User: The target is a DUF2963 domain-containing protein from Phytoplasma australiense: MQKIKKQRNRYAEDIIEYDPTTGNKTKLIRHRRGGSKLFIKEYHPETSNLIQAIYFYPNGTKYVYIYDSQTGRRIKRTIYNKDNTIRHNQHFN

The starting nanobody, numbered sequentially like the target, is: QVQLQESGGGLVAAGGSLRLSCAASGNISRLNFMGWYRQAPGKERELVASITPDDGTTYADSVKGRFTISRDNAKNTVYLAMASLKPEDTAVYYCAAERFFPDDDDDDDDDPKEYWGQGTQVTVSS

Predicted starting complex, target first:
């Protein structure tokens, strides 16, 4: 059973999902005060490592990061234009 | 905290040019979006020009070909070069920035992620 928690810090509104077995955070959606998405982060339910992050810029640009679930290291960044065409890909190591 | 300070506004005749500057100071590491917004009387604030960390730029259709956004990372300053100005460009221009940390897991950080300058008036006479 998935747990969902909604909370607001001083500058943004968060929606947090938890794994019902481990109790670990699995997803964080942060909204700007105006309601638009700022980012979505996803975490491995057992290791708690970040595995994916999507950042939404006000101009429609999106940055998508992929991470290794075992080490937490950044693997890849894809930059999307507003129309979702790929602007740039970068691999890390 | 981050502070944004605009300068370069003023009164200019139609067809003229201005260059706005936005200097960022304070905890400015990892600023990762900078943009210029404007708000004319009776209108909603609109994004005019923006730059992302990859140096990708965007422009509102109403200013394409006339306005240019650029960045000097050594001075932590973003510029808006405005040419062929029209009376319709009359507005208060605001610099805005966002700071995000893709690897940051400090969810209860008190630092704001969005920053605004106080604005600079641009008035274009006919």
């Amino acid at each position: 059973m998935q747990k969902i928690k909604k909370q607001r810090n001083r500058y943004a509104e968060d929606i947090i999902e938890y794994d019902p077995t481990t109790g670990n955070k699995t997803k964080l959606i942060r909204h700007r005060r105006g309601g638009s998405k700022l980012f979505i982060k996803e975490y491995h339910p057992e290791t708690s490592n970040l595995i994916q992050a999507i950042y939404f810029y006000p101009n429609g640009t999106k940055y998508v990061y992929i991470y290794d679930s075992q080490t937490g290291r950044r693997i890849k960044r894809t930059i999307y234009n507003k129309d979702n065409t790929i602007r740039h890909n970068q691999h890390f190591n | 905290q981050v502070q944004l300070q605009e300068s370069g506004g003023g009164l200019v005749a139609a067809g003229g040019s201005l260059r706005l500057s936005c200097a960022a100071s304070g905890n400015i590491s990892r600023l990762n979006f900078m943009g210029w917004y404007r708000q004319a009387p009776g209108k909603e604030r609109e994004l005019v020009a923006s730059i992302t960390p990859d140096d990708g730029t965007t422009y509102a259709d109403s200013v394409k070909g006339r306005f240019t956004i650029s960045r000097d990372n050594a001075k932590n300053t973003v510029y808006l070069a405005m040419a062929s100005l029209k009376p319709e460009d009359t507005a208060v221009y605001y610099c805005a920035a966002e700071r995000f940390f893709p690897d940051d897991d400090d969810d209860d950080d008190d630092d704001p992620k969005e920053y605004w300058g106080q604005g600079t008036q641009v008035t274009v006479s006919s």

Model: Every structure and binding outcome here is a computed prediction, not a measurement.

User: Should I expect the binder mutations Phe33 to Asn, Phe100 to Gly and Asp104 to Trp to leave binding intact, or change it?

Model: Expect a change for the worse. Originally, Phe33 rests against target Tyr57, Pro58 and Asn59, Phe100 meets target Tyr55, and Asp104 makes a backbone hydrogen bond with target Lys41. The variant has no reliable pose, though lost aromatic packing is a plausible cause.

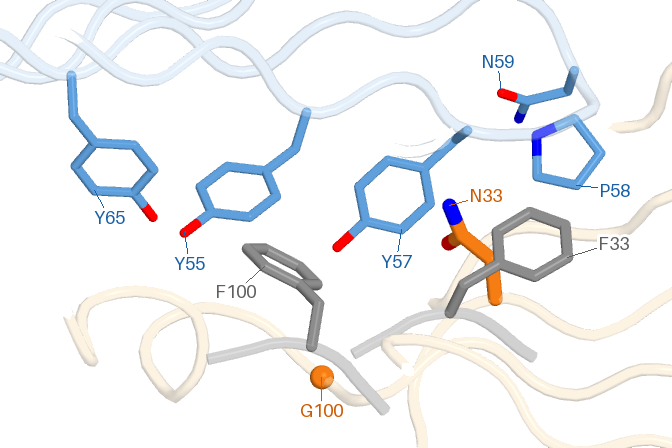
Phe33 to Asn and Phe100 to Gly near target Tyr55 and Tyr57, with old side chains gray, new ones orange and target residues blue. These views use one predicted model apiece and draw its polar contacts as dashes; only those that persist from model to model count as bonds in the text.

User: Does Phe33 to Gly alone bind more tightly than the starting template?

Model: No, less tightly in the prediction. Its placement is uncertain, but glycine leaves this CDR1 position nothing to lay against target Tyr57 and Pro58.

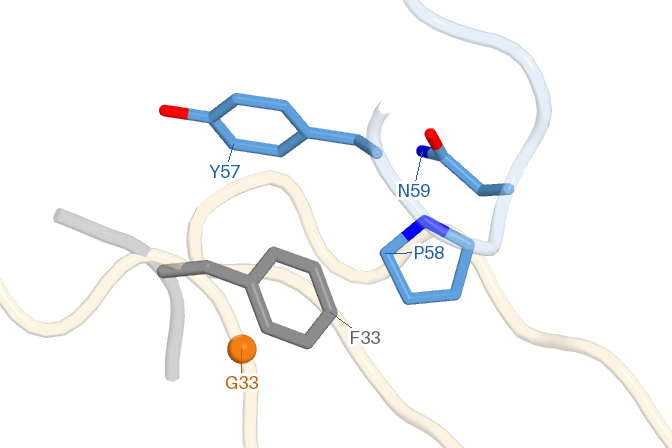
Phe33 to Gly beside target Tyr57, Pro58 and Asn59.

User: How would you describe the impact of Phe33 to Ile, Phe100 to Met and Glu114 to Ala?

Model: Negative, the prediction suggests. Both rings go, along with Glu114's salt bridge to target Arg32. No dependable pose emerges, and the losses cannot be separated.

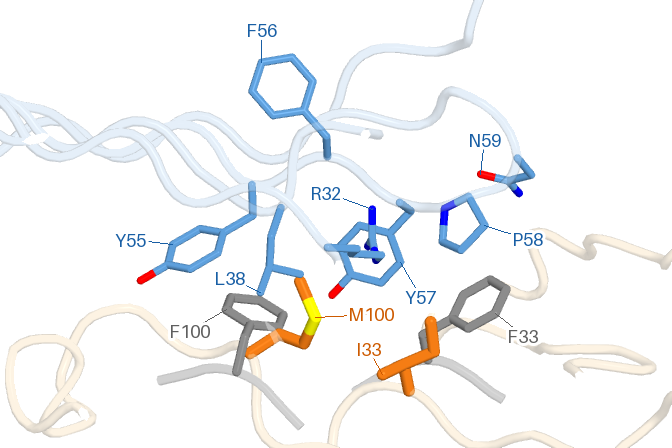
Phe100 to Met and Phe33 to Ile near target Tyr55 and Tyr57.

User: Does Asp54 to Val make the association less stable?

Model: Yes, predicted stability falls. In CDR2, Asp54 hydrogen-bonds to target Tyr63, touches Ile79 and pairs with Arg87. Valine's position is unclear, but its side chain can supply neither polar interaction.

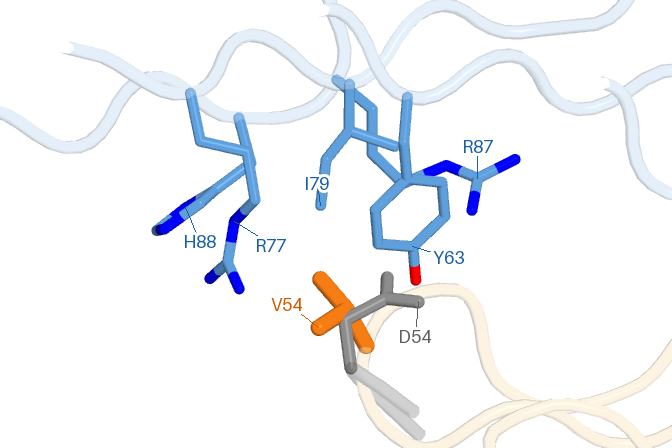
Asp54 to Val near target Tyr63, Ile79 and Arg87.

User: Would Asp54 to Thr leave binding intact?

Model: No, it is expected to worsen, with no trustworthy pose. Threonine can hydrogen-bond but is neutral, which suggests the charge facing target Arg87 matters.

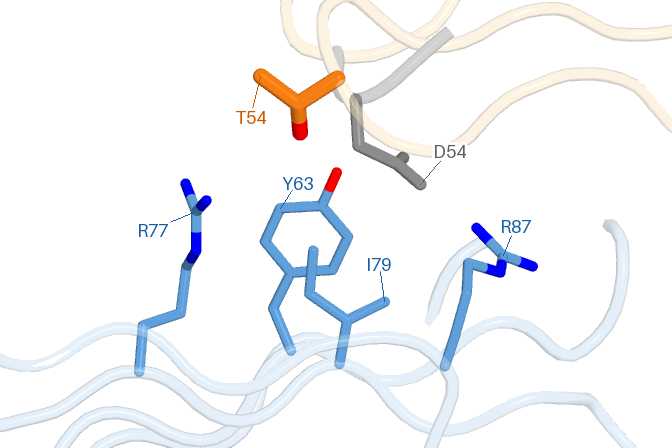
Asp54 to Thr, overlaid on the template's pose, near target Tyr63 and Arg87.

User: Do Asp54 to Met, Thr58 to Ile and Asp107 to Ser tighten binding?

Model: No, predicted binding loosens. Besides Asp54's salt bridge, the variant gives up Asp107's with target Lys25 and alters the residue beside target Asn59. Lost charge pairing may be responsible, but the pose is unresolved.

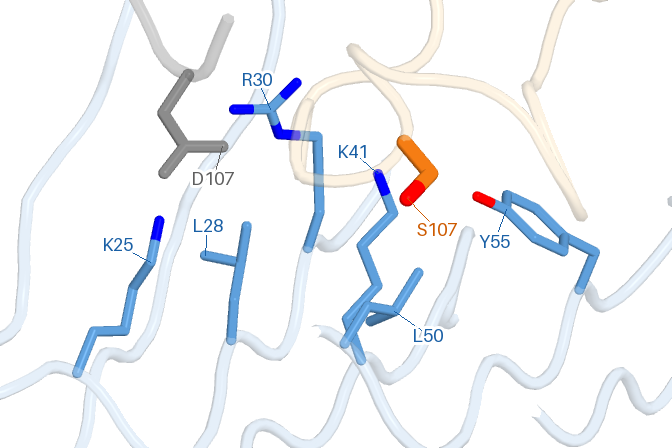
Asp107 to Ser, overlaid on the template's pose, near target Lys25 and Arg30.

User: What is the impact of Thr58 to His?

Model: Positive, by prediction, so this becomes the template. Both residues lie against target Asn59. Histidine's polar ring may suit that amide better, though the contacts don't explain the gain.

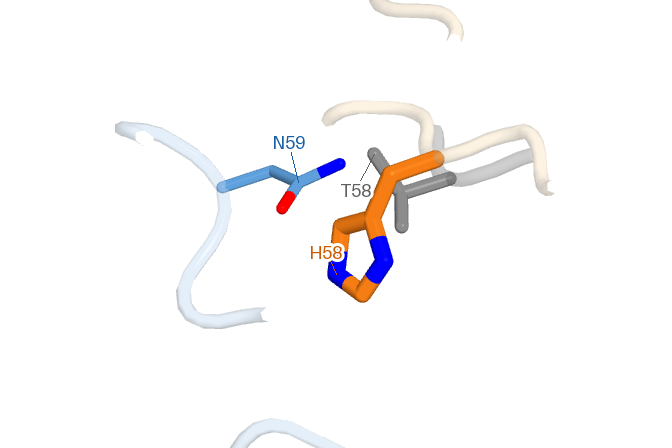
Thr58 to His beside target Asn59.

User: Do Phe33 to Trp, Asp54 to Thr and Asp108 to Gly destabilize the association?

Model: Yes, the modelled association is far less stable and has no reliable pose. Tryptophan may crowd target Tyr57 and Pro58, while threonine again removes the charge facing Arg87. Binder Asp108 only grazes target Arg30, but glycine could loosen CDR3.

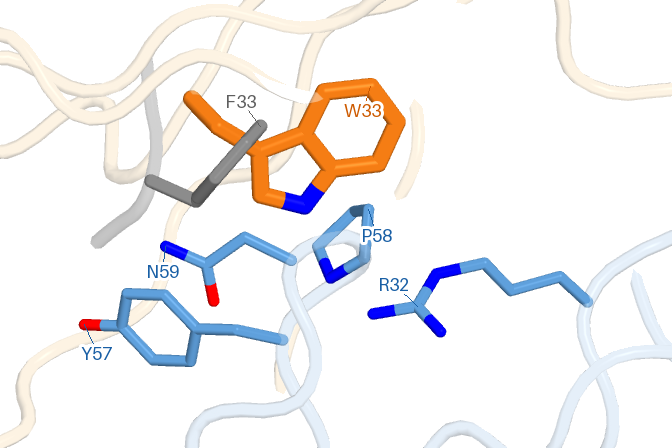
Phe33 to Trp near target Tyr57 and Pro58.

User: Should I expect Thr52 to Asp to change binding?

Model: Yes, expect a change for the better, and it is carried forward. Threonine sits against target Tyr57 and Thr61. Aspartate keeps the Tyr57 contact, hydrogen-bonds to target Asn59 and forms a salt bridge with Arg87. Binder His58 also gains a hydrogen bond to Asn59. These gains apparently outweigh losses such as binder Glu114's salt bridge.

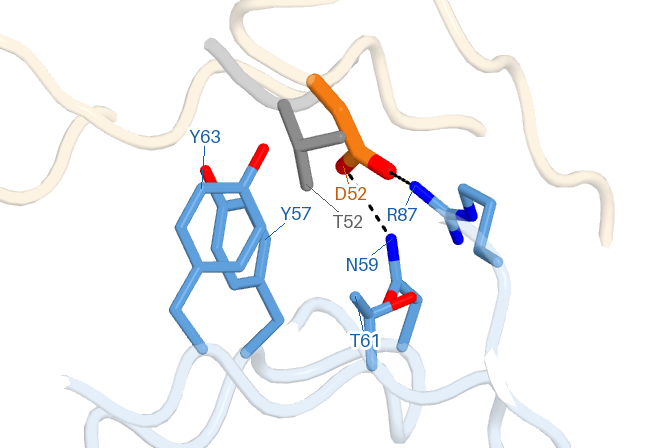
Thr52 to Asp among target Tyr57, Asn59 and Arg87.

User: Does a variant with His58 to Tyr, Pro102 to Tyr and Asp109 to Gln bind more tightly than the template?

Model: No, far less tightly in the prediction. His58 bonds to target Asn59, Pro102 nestles against target Tyr65 and Tyr67, and Asp109 makes only glancing contact. The larger tyrosines may not fit, but no credible pose confirms this.

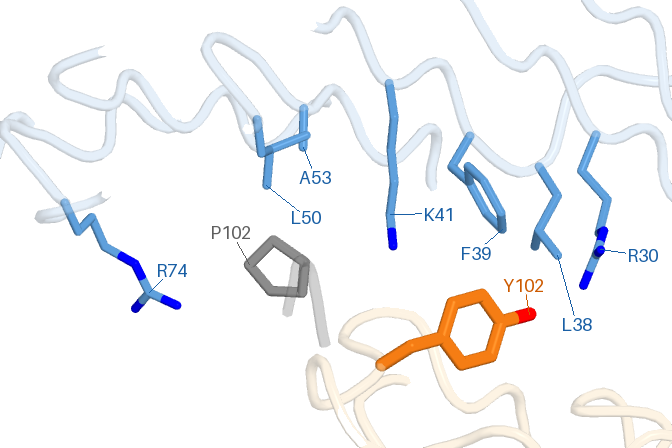
Pro102 to Tyr, overlaid on the template's pose, near target Phe39, Lys41 and Arg74.

User: How would you describe the impact of Gly56 to Trp?

Model: Positive, as modelled, and it joins the template. Glycine has no consistent partner, whereas tryptophan reaches from CDR2 to target Arg87. An aromatic face against arginine's flat, charged group is often favorable and may explain the gain.

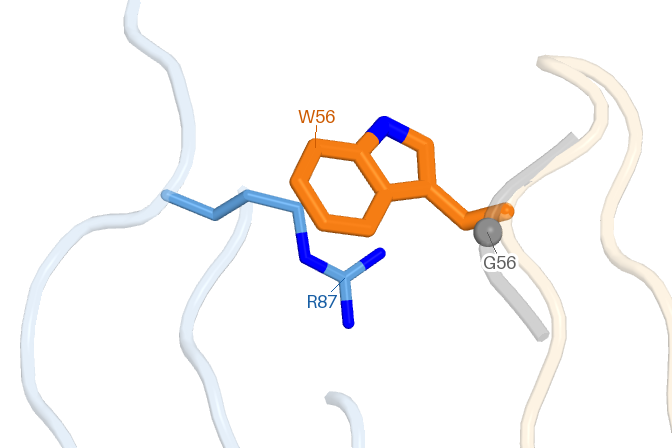
Gly56 to Trp beside target Arg87.

User: Does Asn32 to Asp make the association less stable?

Model: Yes, predicted stability drops sharply. Asn32 lies against target Tyr55, while aspartate holds no lasting contact. Binder Glu98 also loses its hydrogen bond to Tyr55, and binder Phe100 leaves target Phe39 and Lys41. Another negative charge seems poorly tolerated here.

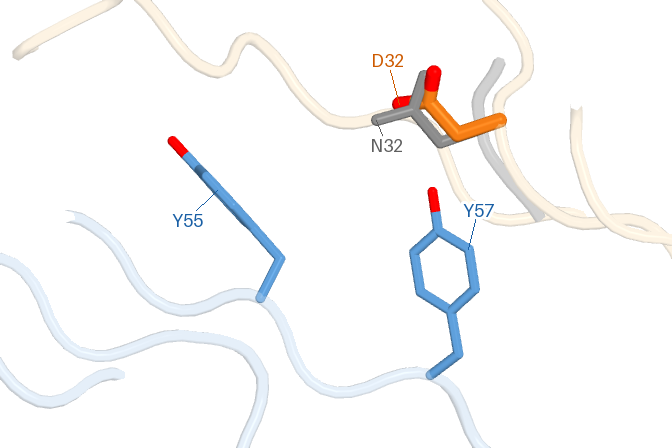
Asn32 to Asp near target Tyr55 and Tyr57.

User: Should Asp109 to Glu leave binding intact, or change it?

Model: Leave it about intact, by prediction. Glutamate turns a glancing contact with target Tyr11 into a backbone hydrogen bond, perhaps offset by binder His58 losing its bond to target Asn59. The template keeps Asp109.

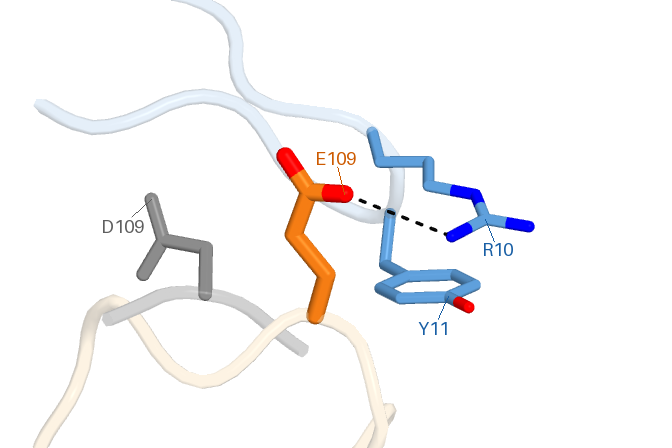
Asp109 to Glu near target Arg10 and Tyr11, with the template overlaid on the new pose.

User: Does the Pro112 to Leu variant bind more tightly?

Model: No, less tightly, as computed. Leucine still meets target Tyr11, but binder Lys113 approaches the like-charged target Arg30, and binder His58 loses its bond to target Asn59. Proline may be holding CDR3 in shape.

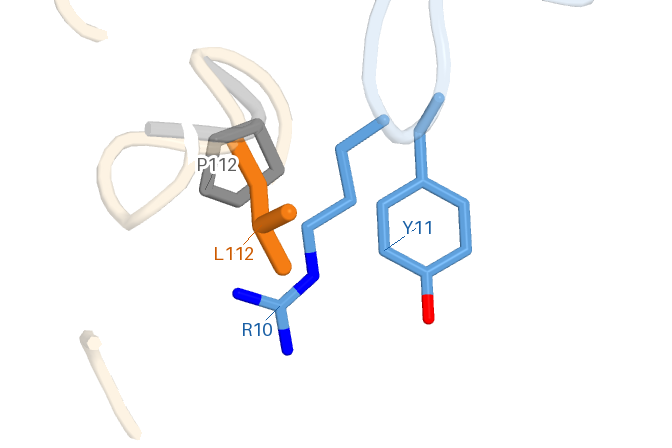
Pro112 to Leu beside target Arg10 and Tyr11.

User: What impact does Pro112 to Phe have?

Model: A negative one is predicted. Phenylalanine reaches target Arg32 and Leu38 as well as Tyr11, but the binder shifts, and its Asn32 and Glu98 lose their interactions with target Tyr55. Extra local contact seems to cost fit elsewhere.

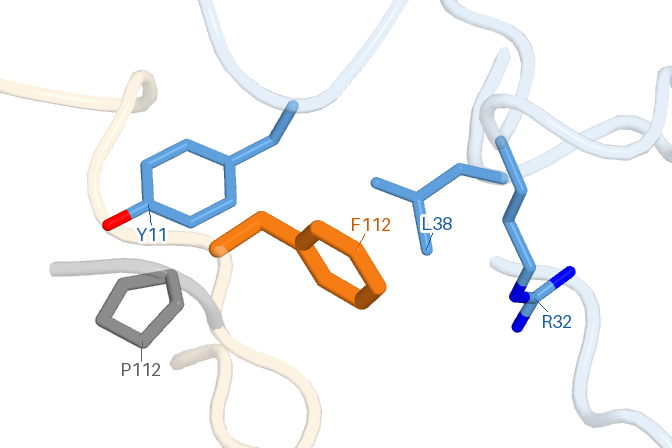
Pro112 to Phe near target Tyr11, Arg32 and Leu38, with the template overlaid on the new pose.

User: Does Pro112 to Val destabilize the association?

Model: Yes, greatly, in the prediction. Valine trades target Tyr11 for Leu38, and binder Pro102 and Asp104 lose their backbone hydrogen bonds with target Lys41. That again suggests a disturbed loop.

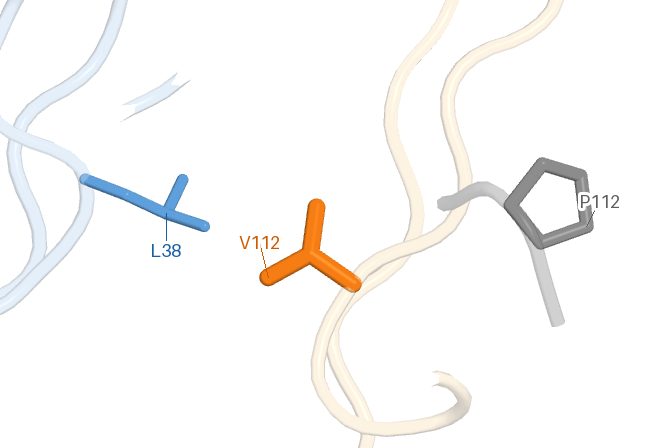
Pro112 to Val beside target Leu38, with the template overlaid on the new pose.

User: Should I expect His58 to Asp, Pro102 to Met and Asp109 to Ser to change binding?

Model: Expect a change for the worse. His58 hydrogen-bonds to target Asn59 and Arg87, whereas aspartate only brushes Asn59. Methionine adds contacts with target Tyr55 and Arg74 but loses proline's backbone bond with Lys41, and serine finds no regular partner. No single mutation can be blamed.

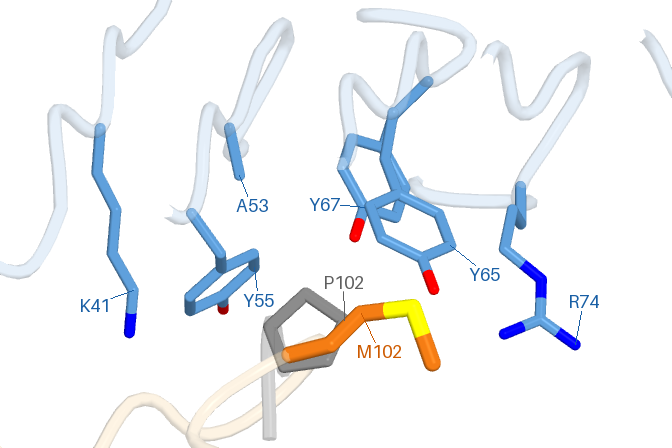
Pro102 to Met among target Lys41, Tyr55, Tyr65 and Arg74.

User: Does Pro112 to Ile give tighter binding than the template?

Model: No, predicted binding is weaker. Isoleucine hardly reaches target Tyr11, and binder Asp106 slips off target Leu28. Hydrophobicity alone apparently cannot replace proline's constrained ring.

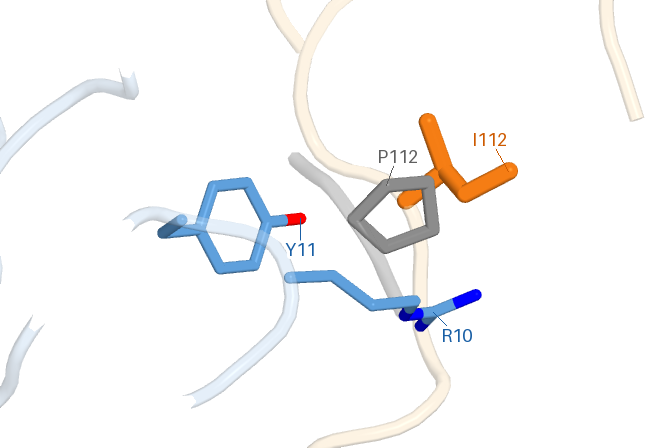
Pro112 to Ile near target Arg10 and Tyr11.

User: How would you describe the impact of Pro53 to Phe, Asp106 to Ile and Asp107 to Gln?

Model: Positive, by prediction, and all three are kept. Pro53 rests on target Tyr57, while phenylalanine makes a backbone hydrogen bond there and lies against target Tyr63. Isoleucine gives up Asp106's contacts, including a salt bridge with target Lys41, and position 107 has no firm contact before or after. Aromatic packing may help, but no variant isolates it.

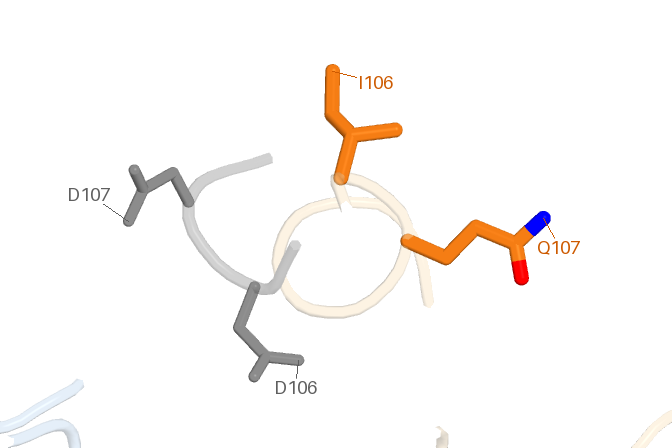
Asp106 to Ile and Asp107 to Gln, with the template overlaid on the new pose and no target residue near enough to draw.

User: Which design is best overall?

Model: That last variant: QVQLQESGGGLVAAGGSLRLSCAASGNISRLNFMGWYRQAPGKERELVASIDFDDWTHYADSVKGRFTISRDNAKNTVYLAMASLKPEDTAVYYCAAERFFPDDDIQDDDDPKEYWGQGTQVTVSS

It carries Thr52 to Asp, Pro53 to Phe, Gly56 to Trp, Thr58 to His, Asp106 to Ile and Asp107 to Gln. Its predicted binding is far better than the starting design's, with moderate confidence in the interface.

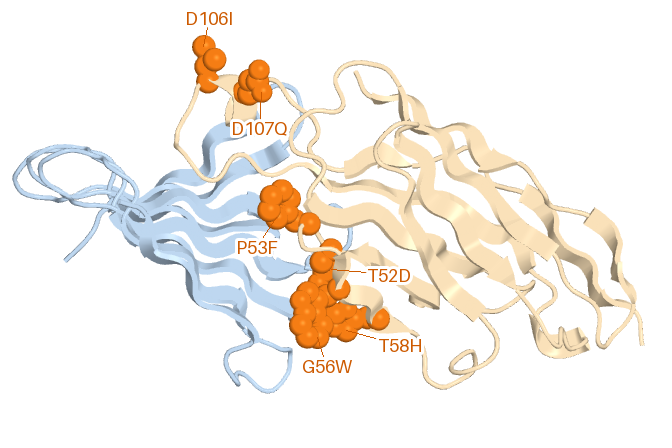
The final complex, with the target pale blue, the binder pale orange and the mutated side chains as orange spheres.

User: What does this target want from a binder?

Model: The predictions favor rings against its strand tyrosines and well-placed acids facing its basic residues. In CDR2, that means Asp52, Asp54 and Trp56 around target Arg87, with Ser50 and His58 bonding to target Asn59. Phe53 against target Tyr63 fits the pattern, though its own contribution is unknown.

Elsewhere, they favor neutral Asn32 and aromatic Phe33 by target Tyr55 and Tyr57, and Pro112 against target Tyr11. The best design also retains Phe100 and Pro102 for packing, while its Glu98, Asp103 and Asp104 pair with target Arg32, Arg74 and Lys41, respectively.

They argue against stripping the ring from binder position 33, neutralizing 54, placing an acid at 32, or swapping Pro112 for a bulkier hydrophobic residue, even one that touches more of the target.